A tyrosine on a loop of the target, a DUF1801 domain-containing protein from the Terrabacteria group, met both the framework and the binding loops of the starting nanobody. Every structure and binding outcome here came from computation, not experiment.

Target sequence: MADLESVEARIWELLEPYREELEEATIYGMPSLRWPGSGSHDYFAAVQRSARKVSLYAIAVDTWPETLQPSSARFQSTRTGKATFSFPSLDDELASELEEFLRRLYVLYREHHSSATT

Starting nanobody: QVQLQESGGGLVQPGGSLRLSCAASGSVSDIFQMGWYRQPPGKQREWVATIFDDDNIFYADSVKGRFAISRDNAKNTVYLQMNDLKPEDTAVYYCNADWDIEESWGQGTQVTVSS

Computed backbone of the complex, before any changes:
Amino acid sequence: MADLESVEARIWELLEPYREELEEATIYGMPSLRWPGSGSHDYFAAVQRSARKVSLYAIAVDTWPETLQPSSARFQSTRTGKATFSFPSLDDELASELEEFLRRLYVLYREHHSSATT
Amino acid sequence: QVQLQESGGGLVQPGGSLRLSCAASGSVSDIFQMGWYRQPPGKQREWVATIFDDDNIFYADSVKGRFAISRDNAKNTVYLQMNDLKPEDTAVYYCNADWDIEESWGQGTQVTVSS
């Protein structure tokens, strides 16, 4: 059983590549990454450690649910709400699927913001 | 589209209580989270509390233990029970919702804590 601080750190490692284009912000009292100049509620990802799990909030998945289709049933079962993914632990297999999911989601999130800026 | 309407604000003495309500209408099945923000006089709007569609709840440190957020899904309404109110809780309180990649805000309800 991995401790939650390590789970949180691992998720932030998977998010690190997106800092090249995204800016740090805050939403719901938790740290987030969002498109530069967007509203705080138009974020790509937000992460919060609680007593029993680390939650990843990825609001774009509700807009582009096809990004989840390639993921395994195990990964999809981490989804506890429309755009909430919950990790009481994070092994290498699940982390790899999370990484791939984030890449698919980012393609659409980035295209959305790039096509909106003209 | 999601529309939000707050109610329940007013004037209360320090140590008192109020319950705010926020009724959602429109595309309510799309709501991912509902929450409360407040704007104190002369200050920026600040986050207070949030409830997610999976019932996760979070509070700002300044209100933990005094405020409680809850939801009545049958009425599409979120409540903020505010106890042990202090003068620094004086603000316009705004309801907020995220639905899809969009957001909605209510018009606000004034809470004034004064002797």

Numbering is sequential along each chain and follows no antibody scheme. That tyrosine, target Y28, was surrounded by binder Q33, W47, T50 and F52 and hydrogen-bonded to binder D98. Target H41 hydrogen-bonded to binder Y37 and D98. The binder's CDR2 reached the target's T80–K82 loop, while CDR3 lay along the helical stretch bearing I59, D62 and T63. All edits were to the binder, and the starting design served as the lead at the outset.

Introduced into this binder, F58K/D100L was predicted to be a neutral change for binding, and the lead stayed. In CDR2, F58 had rested against target M30 and Q48, whereas the lysine touched Y28. In CDR3, leucine removed a negative charge close to target D62 and made contact with D62 and T63. A gain at one position may have offset a loss at the other.

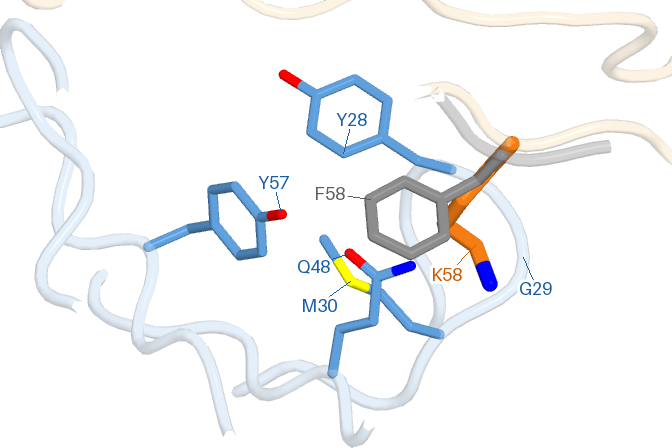
F58K beside target Y28, M30, Q48 and Y57, with the old side chain gray, the new one orange and target residues blue. The close-ups each come from a single predicted structure, whose polar contacts are dashed; the description keeps to bonds found in a majority of the models.

After T50Y/D53N, the binder was expected to bind far more loosely, and no reliable pose emerged. In CDR2, the small T50 had sat against target Y28, where a tyrosine may not have fitted. D53 had lain along target G81 and K82, hydrogen-bonding to the K82 backbone. Asparagine kept its shape but not its charge.

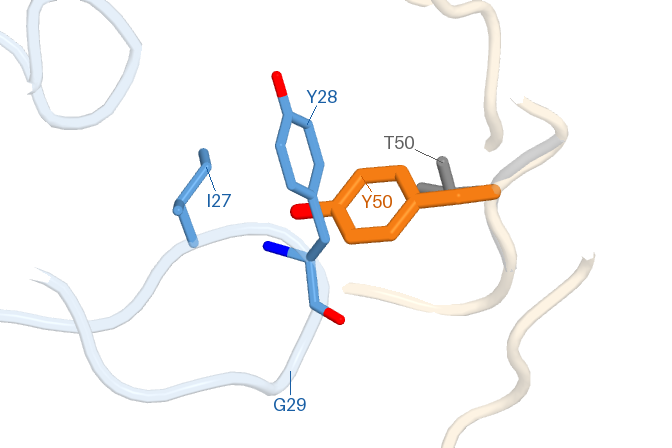
T50Y laid onto the earlier design's pose, near target I27, Y28 and G29.

Following D53Q/N56Y/F58L, the target was predicted to be bound far worse than by the current lead, with no dependable placement. Within CDR2, the edits lengthened and neutralized the partner of the target K82 backbone, put a ring where N56 had only grazed target K53, S55, Y57 and T84, and removed the ring beside M30 and Q48. Their effects could not be separated.

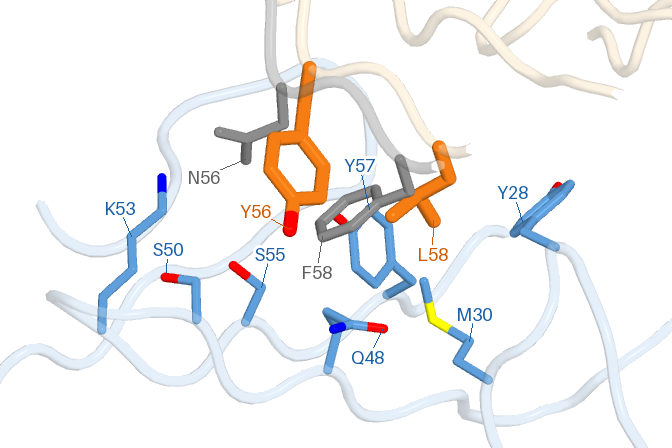
F58L and N56Y near target Y28, M30, Q48, K53 and Y57.

Introduced into this binder, F52R/D98E was a large predicted setback and left the pose uncertain. F52 of CDR2 had lain against target Y28 and Y57, an aromatic setting that may suit a ring better than a flexible, charged arginine. In CDR3, glutamate lengthened the acid that had hydrogen-bonded to target Y28 and H41.

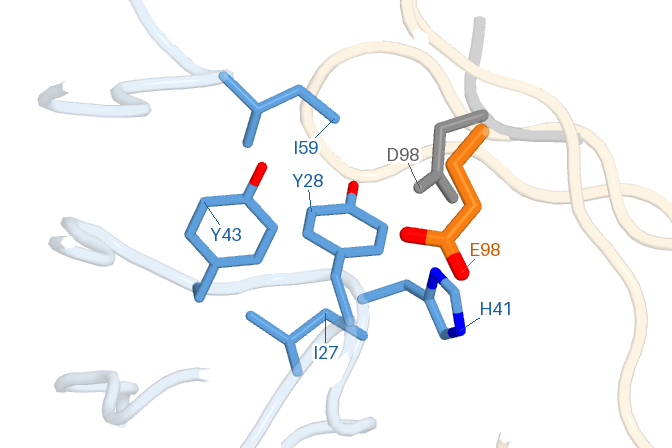
D98E laid onto the earlier design's pose, near target Y28, H41, Y43 and I59.

After D53I/D54G/D98R, the binder was expected to bind much more loosely, and the complex could not be modelled with confidence. Isoleucine and glycine could not supply the side-chain hydrogen bonds that D53 and D54 had made to the target K82 backbone and T80. The charge beside target Y28 and H41 was reversed as well, so the cause remained ambiguous.

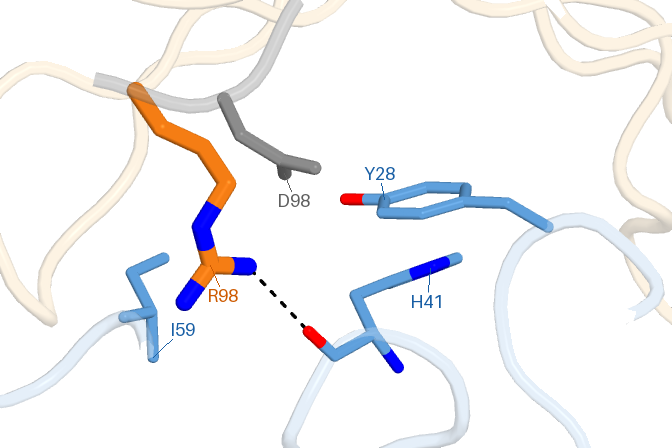
D98R near target Y28, H41 and I59.

Following D53I/D54Y, the target was predicted to be bound far worse than by the current lead, again without a trustworthy pose. Position 98 was untouched here, so replacing the two CDR2 aspartates was enough. The target's T80–K82 loop offers a hydroxyl, backbone groups and a positive charge, which probably suited short acids better than bulky, largely hydrophobic residues.

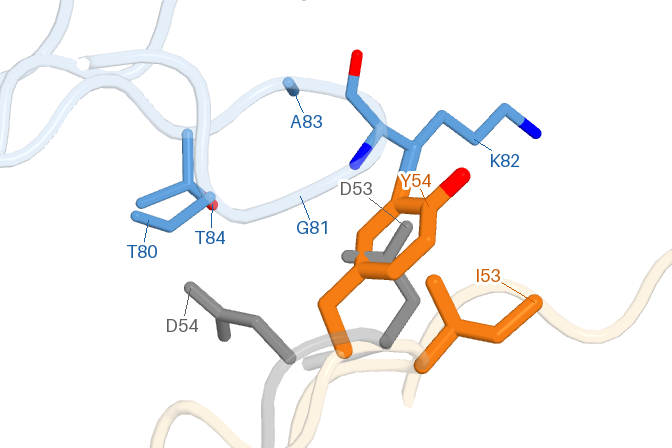
D54Y and D53I beside the target stretch from T80 to T84.

Introduced into this binder, S29N/D98E/I101Y was a predicted setback, though the pose held. N29 in CDR1 kept the backbone hydrogen bond to target K82. E98 still bonded to target Y28 but not to H41, which bonded to binder E103 instead. In CDR3, I101 had touched target W64 and H112 and bonded through its backbone to T63; the tyrosine moved to D42, I59, A60 and Y109. Binder Q33 gained a bond to Y28, but Y37 and F58 lost packing against target H41 and M30, respectively. This milder result suggested that F52R had contributed to the earlier F52R/D98E loss.

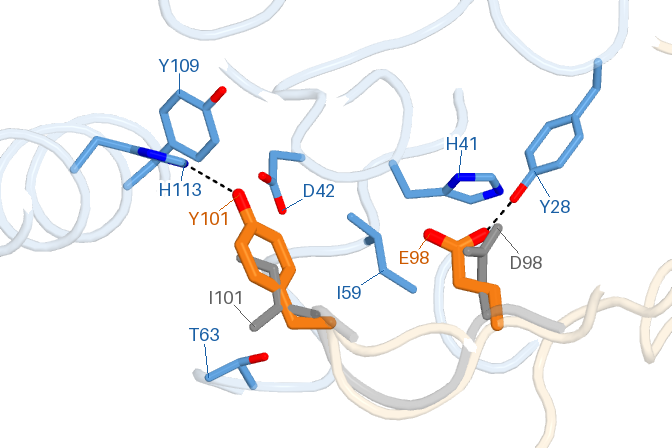
I101Y and D98E among target Y28, H41, D42, I59, T63 and Y109.

After D30T/F52I/D54R, the binder was expected to bind far more loosely, with no settled pose. D30 in CDR1 had only brushed target D62 and K82. The likelier causes were the loss of the ring against target Y28 and Y57 and the long cation replacing the partner of T80.

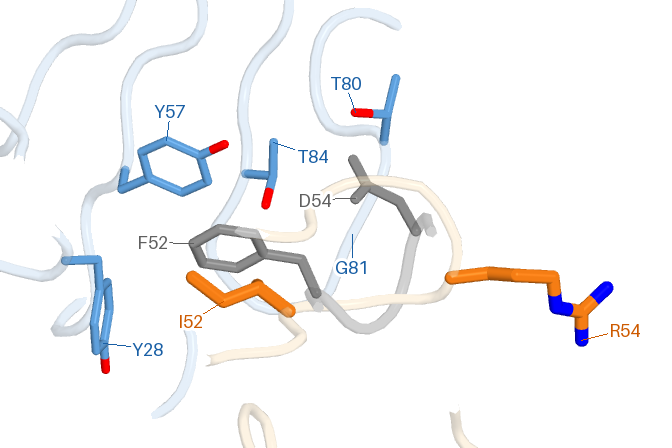
F52I and D54R near target Y28, Y57, T80 and G81.

Following I31L/D54V/F58A, the target was predicted to be bound much worse than by the current lead, and the binder could not be placed reliably. I31L was a conservative CDR1 edit at a marginal contact with target K82. Valine could not keep the side-chain hydrogen bond to target T80, and alanine removed most of the surface that had met M30 and Q48.

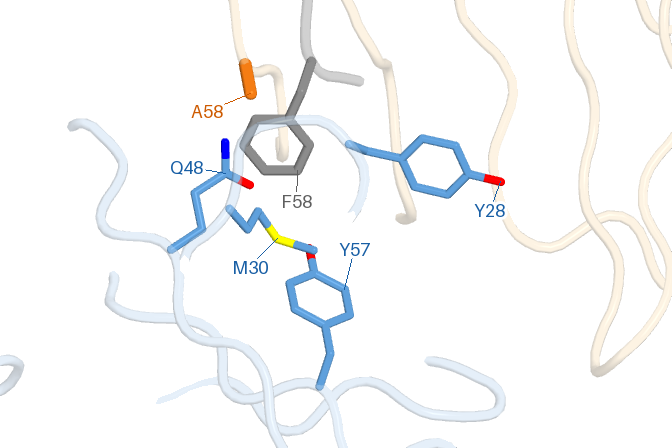
F58A near target Y28, M30, Q48 and Y57.

Introduced into this binder, N56M/N96L/D98M was a large predicted setback that gave no credible pose. All three edits replaced polar side chains with hydrophobic ones. N56 had been peripheral, and N96 in CDR3 had scarcely reached target H41. Losing the hydrogen bonds from D98 to target Y28 and H41 was a plausible but unproven cause.

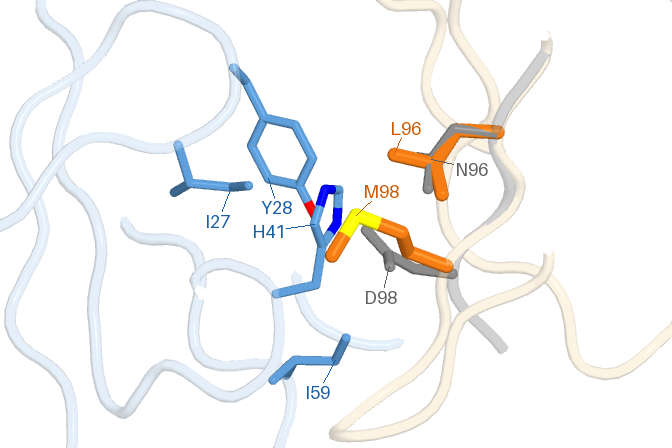
D98M and N96L laid onto the earlier design's pose, near target Y28, H41 and I59.

After Q33L/D98L, the binder was expected to bind far more loosely, although a pose was obtained. L33 in CDR1 touched target Y28, as the glutamine had. L98 touched it too, but lost the aspartate's hydrogen bonds and its contact with H41 and I59. Binder Y37 left target H41 for Y28, and F52 left Y28 for M30. A new salt bridge from binder D54 to target K53 did not compensate. Target Y28 and H41 appeared to need polar partners as well as packing.

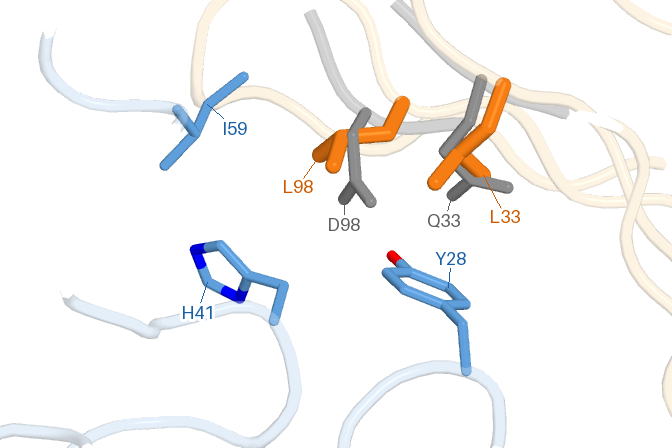
D98L and Q33L near target Y28, H41 and I59.

Following F32D/T50S, the target was predicted to be bound worse than by the current lead. F32 in CDR1 had lain against target Y57, I59 and A83. The aspartate traded Y57 for K82 and brought a negative charge close to target D62, a likely source of repulsion. S50 still touched target Y28, and binder Q33 gained a hydrogen bond to it.

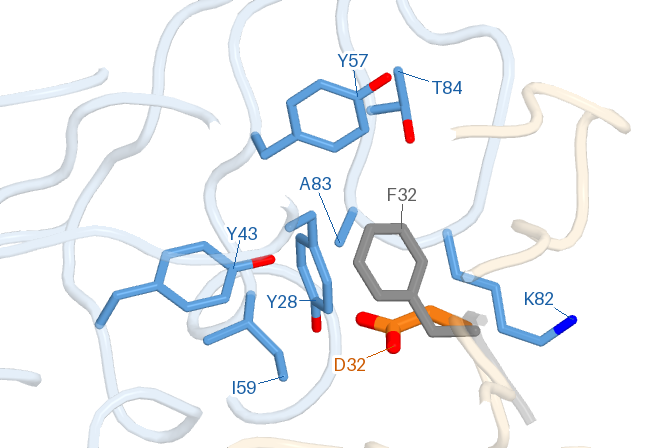
F32D among target Y57, I59, K82 and A83.

Introduced into this binder, F32Y/D54W/F58Q was a large predicted setback, with the pose unresolved. It added a hydroxyl to the ring beside target Y57, I59 and A83, put a bulky indole in place of the partner of T80, and removed the ring beside M30 and Q48. Every variant replacing binder D54 had fared very poorly, though none changed it alone.

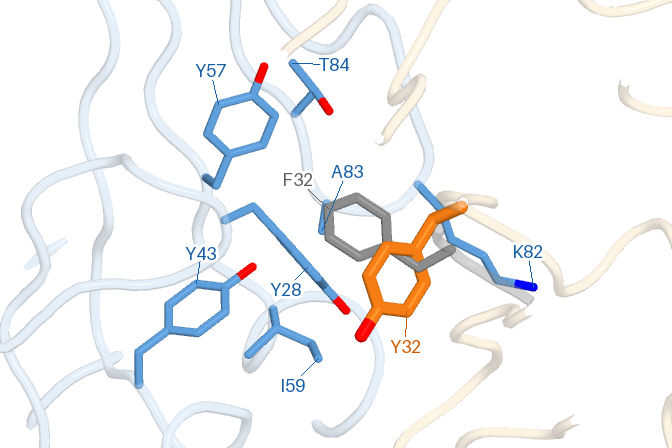
F32Y among target Y57, I59, K82 and A83.

After I31V/D100F, the binder was expected to bind tighter, and this variant became the current lead. V31 only skimmed target K82, like the isoleucine before it. F100 removed the like charge near target D62 and lay against D62 and T63, making it the likelier contributor. L100 had made the same contacts in a neutral variant, so either the larger ring mattered or the accompanying edits made the difference.

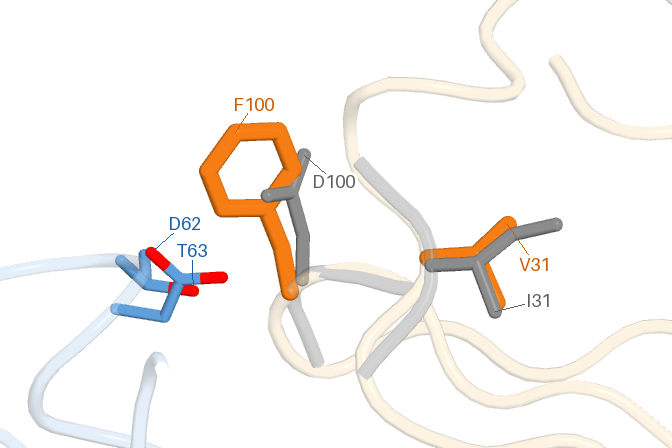
D100F and I31V, shown with target D62 and T63.

Following V31F/F32A/W99R, the target was predicted to be bound better than by the current lead, and all three edits were carried forward. In CDR3, W99 had made no lasting contact. R99 formed a salt bridge with target D62, hydrogen-bonded to its backbone, and bonded through its own backbone to T63. A32 gave up the ring's contacts but touched target K82 and D62, with a backbone hydrogen bond to the latter, while F31 stayed peripheral. Binder Q33 gained bonds to target Y28 and Y43, although S29 and Y37 lost theirs to K82 and H41. Charge pairing at D62 was a plausible driver, but was not isolated.

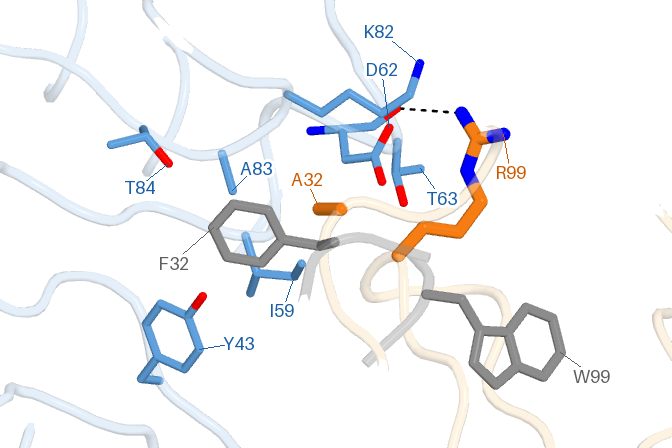
F32A and W99R among target Y43, I59, D62, T63 and K82.

Introduced into this binder, Q33N/D98K was a predicted improvement and became the current lead. By then D98 made only glancing contact with target H41, I59 and D62. The longer lysine hydrogen-bonded to the H41 backbone and lay against H41 and I59. N33 kept the bond to target Y28 but lost Y43 and I59. Binder S29 and Y37 regained their bonds, and A32 shifted from target D62 and K82 to I59. Replacing D98 may have been affordable because its original hydrogen bonds were already gone and lysine supplied another.

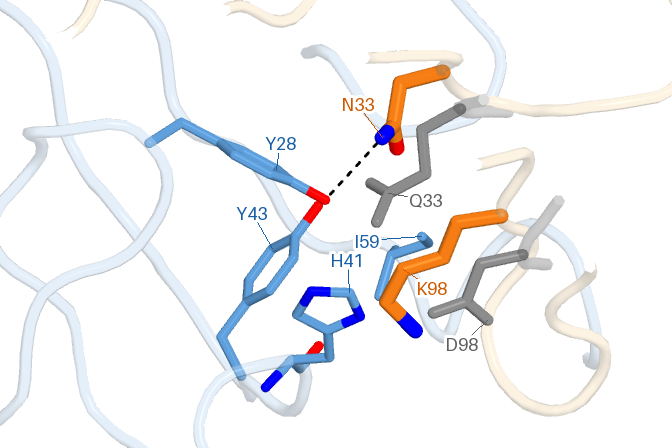
Q33N and D98K near target Y28, H41, Y43 and I59.

After K98R/E103Q, the binder was expected to bind about as before, so the lead was kept. R98 preserved the bond to the target H41 backbone and the contact with I59, but not the packing against H41. In CDR3, Q103 hardly reached H41, to which E103 had hydrogen-bonded. Binder Y37 also lost its bond to H41, and D54 its contact with target G81. The contacts did not explain why these losses cost so little.

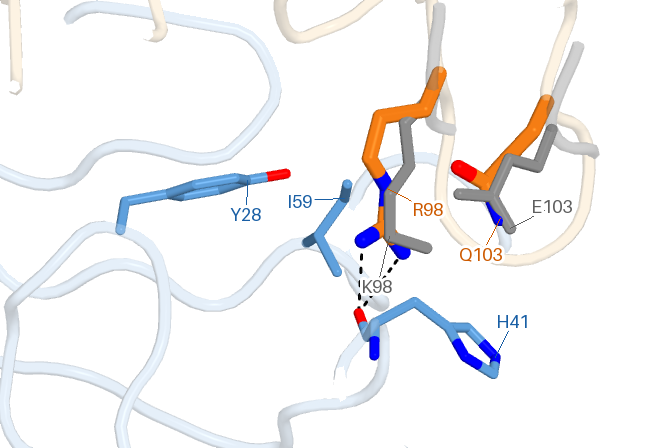
K98R and E103Q near target Y28, H41 and I59.

The best design overall carried I31F/F32A/Q33N/D98K/W99R/D100F. It was predicted to bind far better than the start, with a confidently modelled interface.

Final nanobody: QVQLQESGGGLVQPGGSLRLSCAASGSVSDFANMGWYRQPPGKQREWVATIFDDDNIFYADSVKGRFAISRDNAKNTVYLQMNDLKPEDTAVYYCNAKRFIEESWGQGTQVTVSS

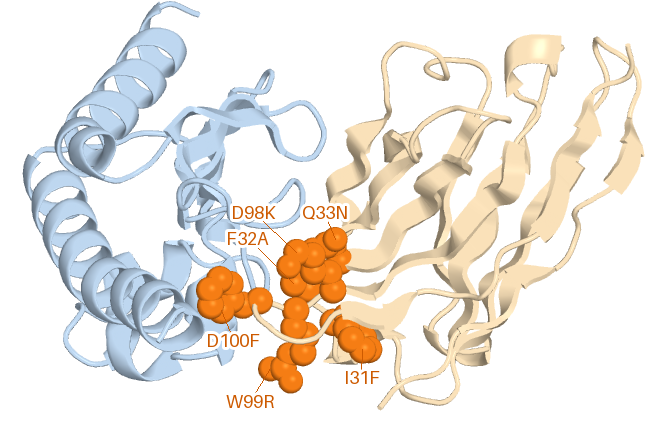
The final complex, with the target pale blue, the binder pale orange and side chains that differ from the start as orange spheres.

Since edits always came in groups, the preferences at single positions remained inferences. Around target Y28, the predictions favored aromatic packing from binder W47, F52 and F58, a small residue at 50 and a hydrogen-bonding amide at 33. F52 and F58 also covered target Y57. At the target's T80–K82 loop, they favored keeping the short, acidic D53 and D54. Target H41 was met by binder Y37, E103 and W105, and its backbone by a long basic residue at 98, with lysine or arginine serving in the remodelled interface.

Along the target's helical stretch, the predictions favored a positive charge at binder 99 to pair with D62, and room for as little as alanine at 32. They also favored a hydrophobic ring at 100, which in the final model reached target I59, A60, T63, W64, Y109 and H112. They argued against acids near target D62, bulk at binder 50, purely hydrophobic residues at 98, and replacing F52, D53 or D54.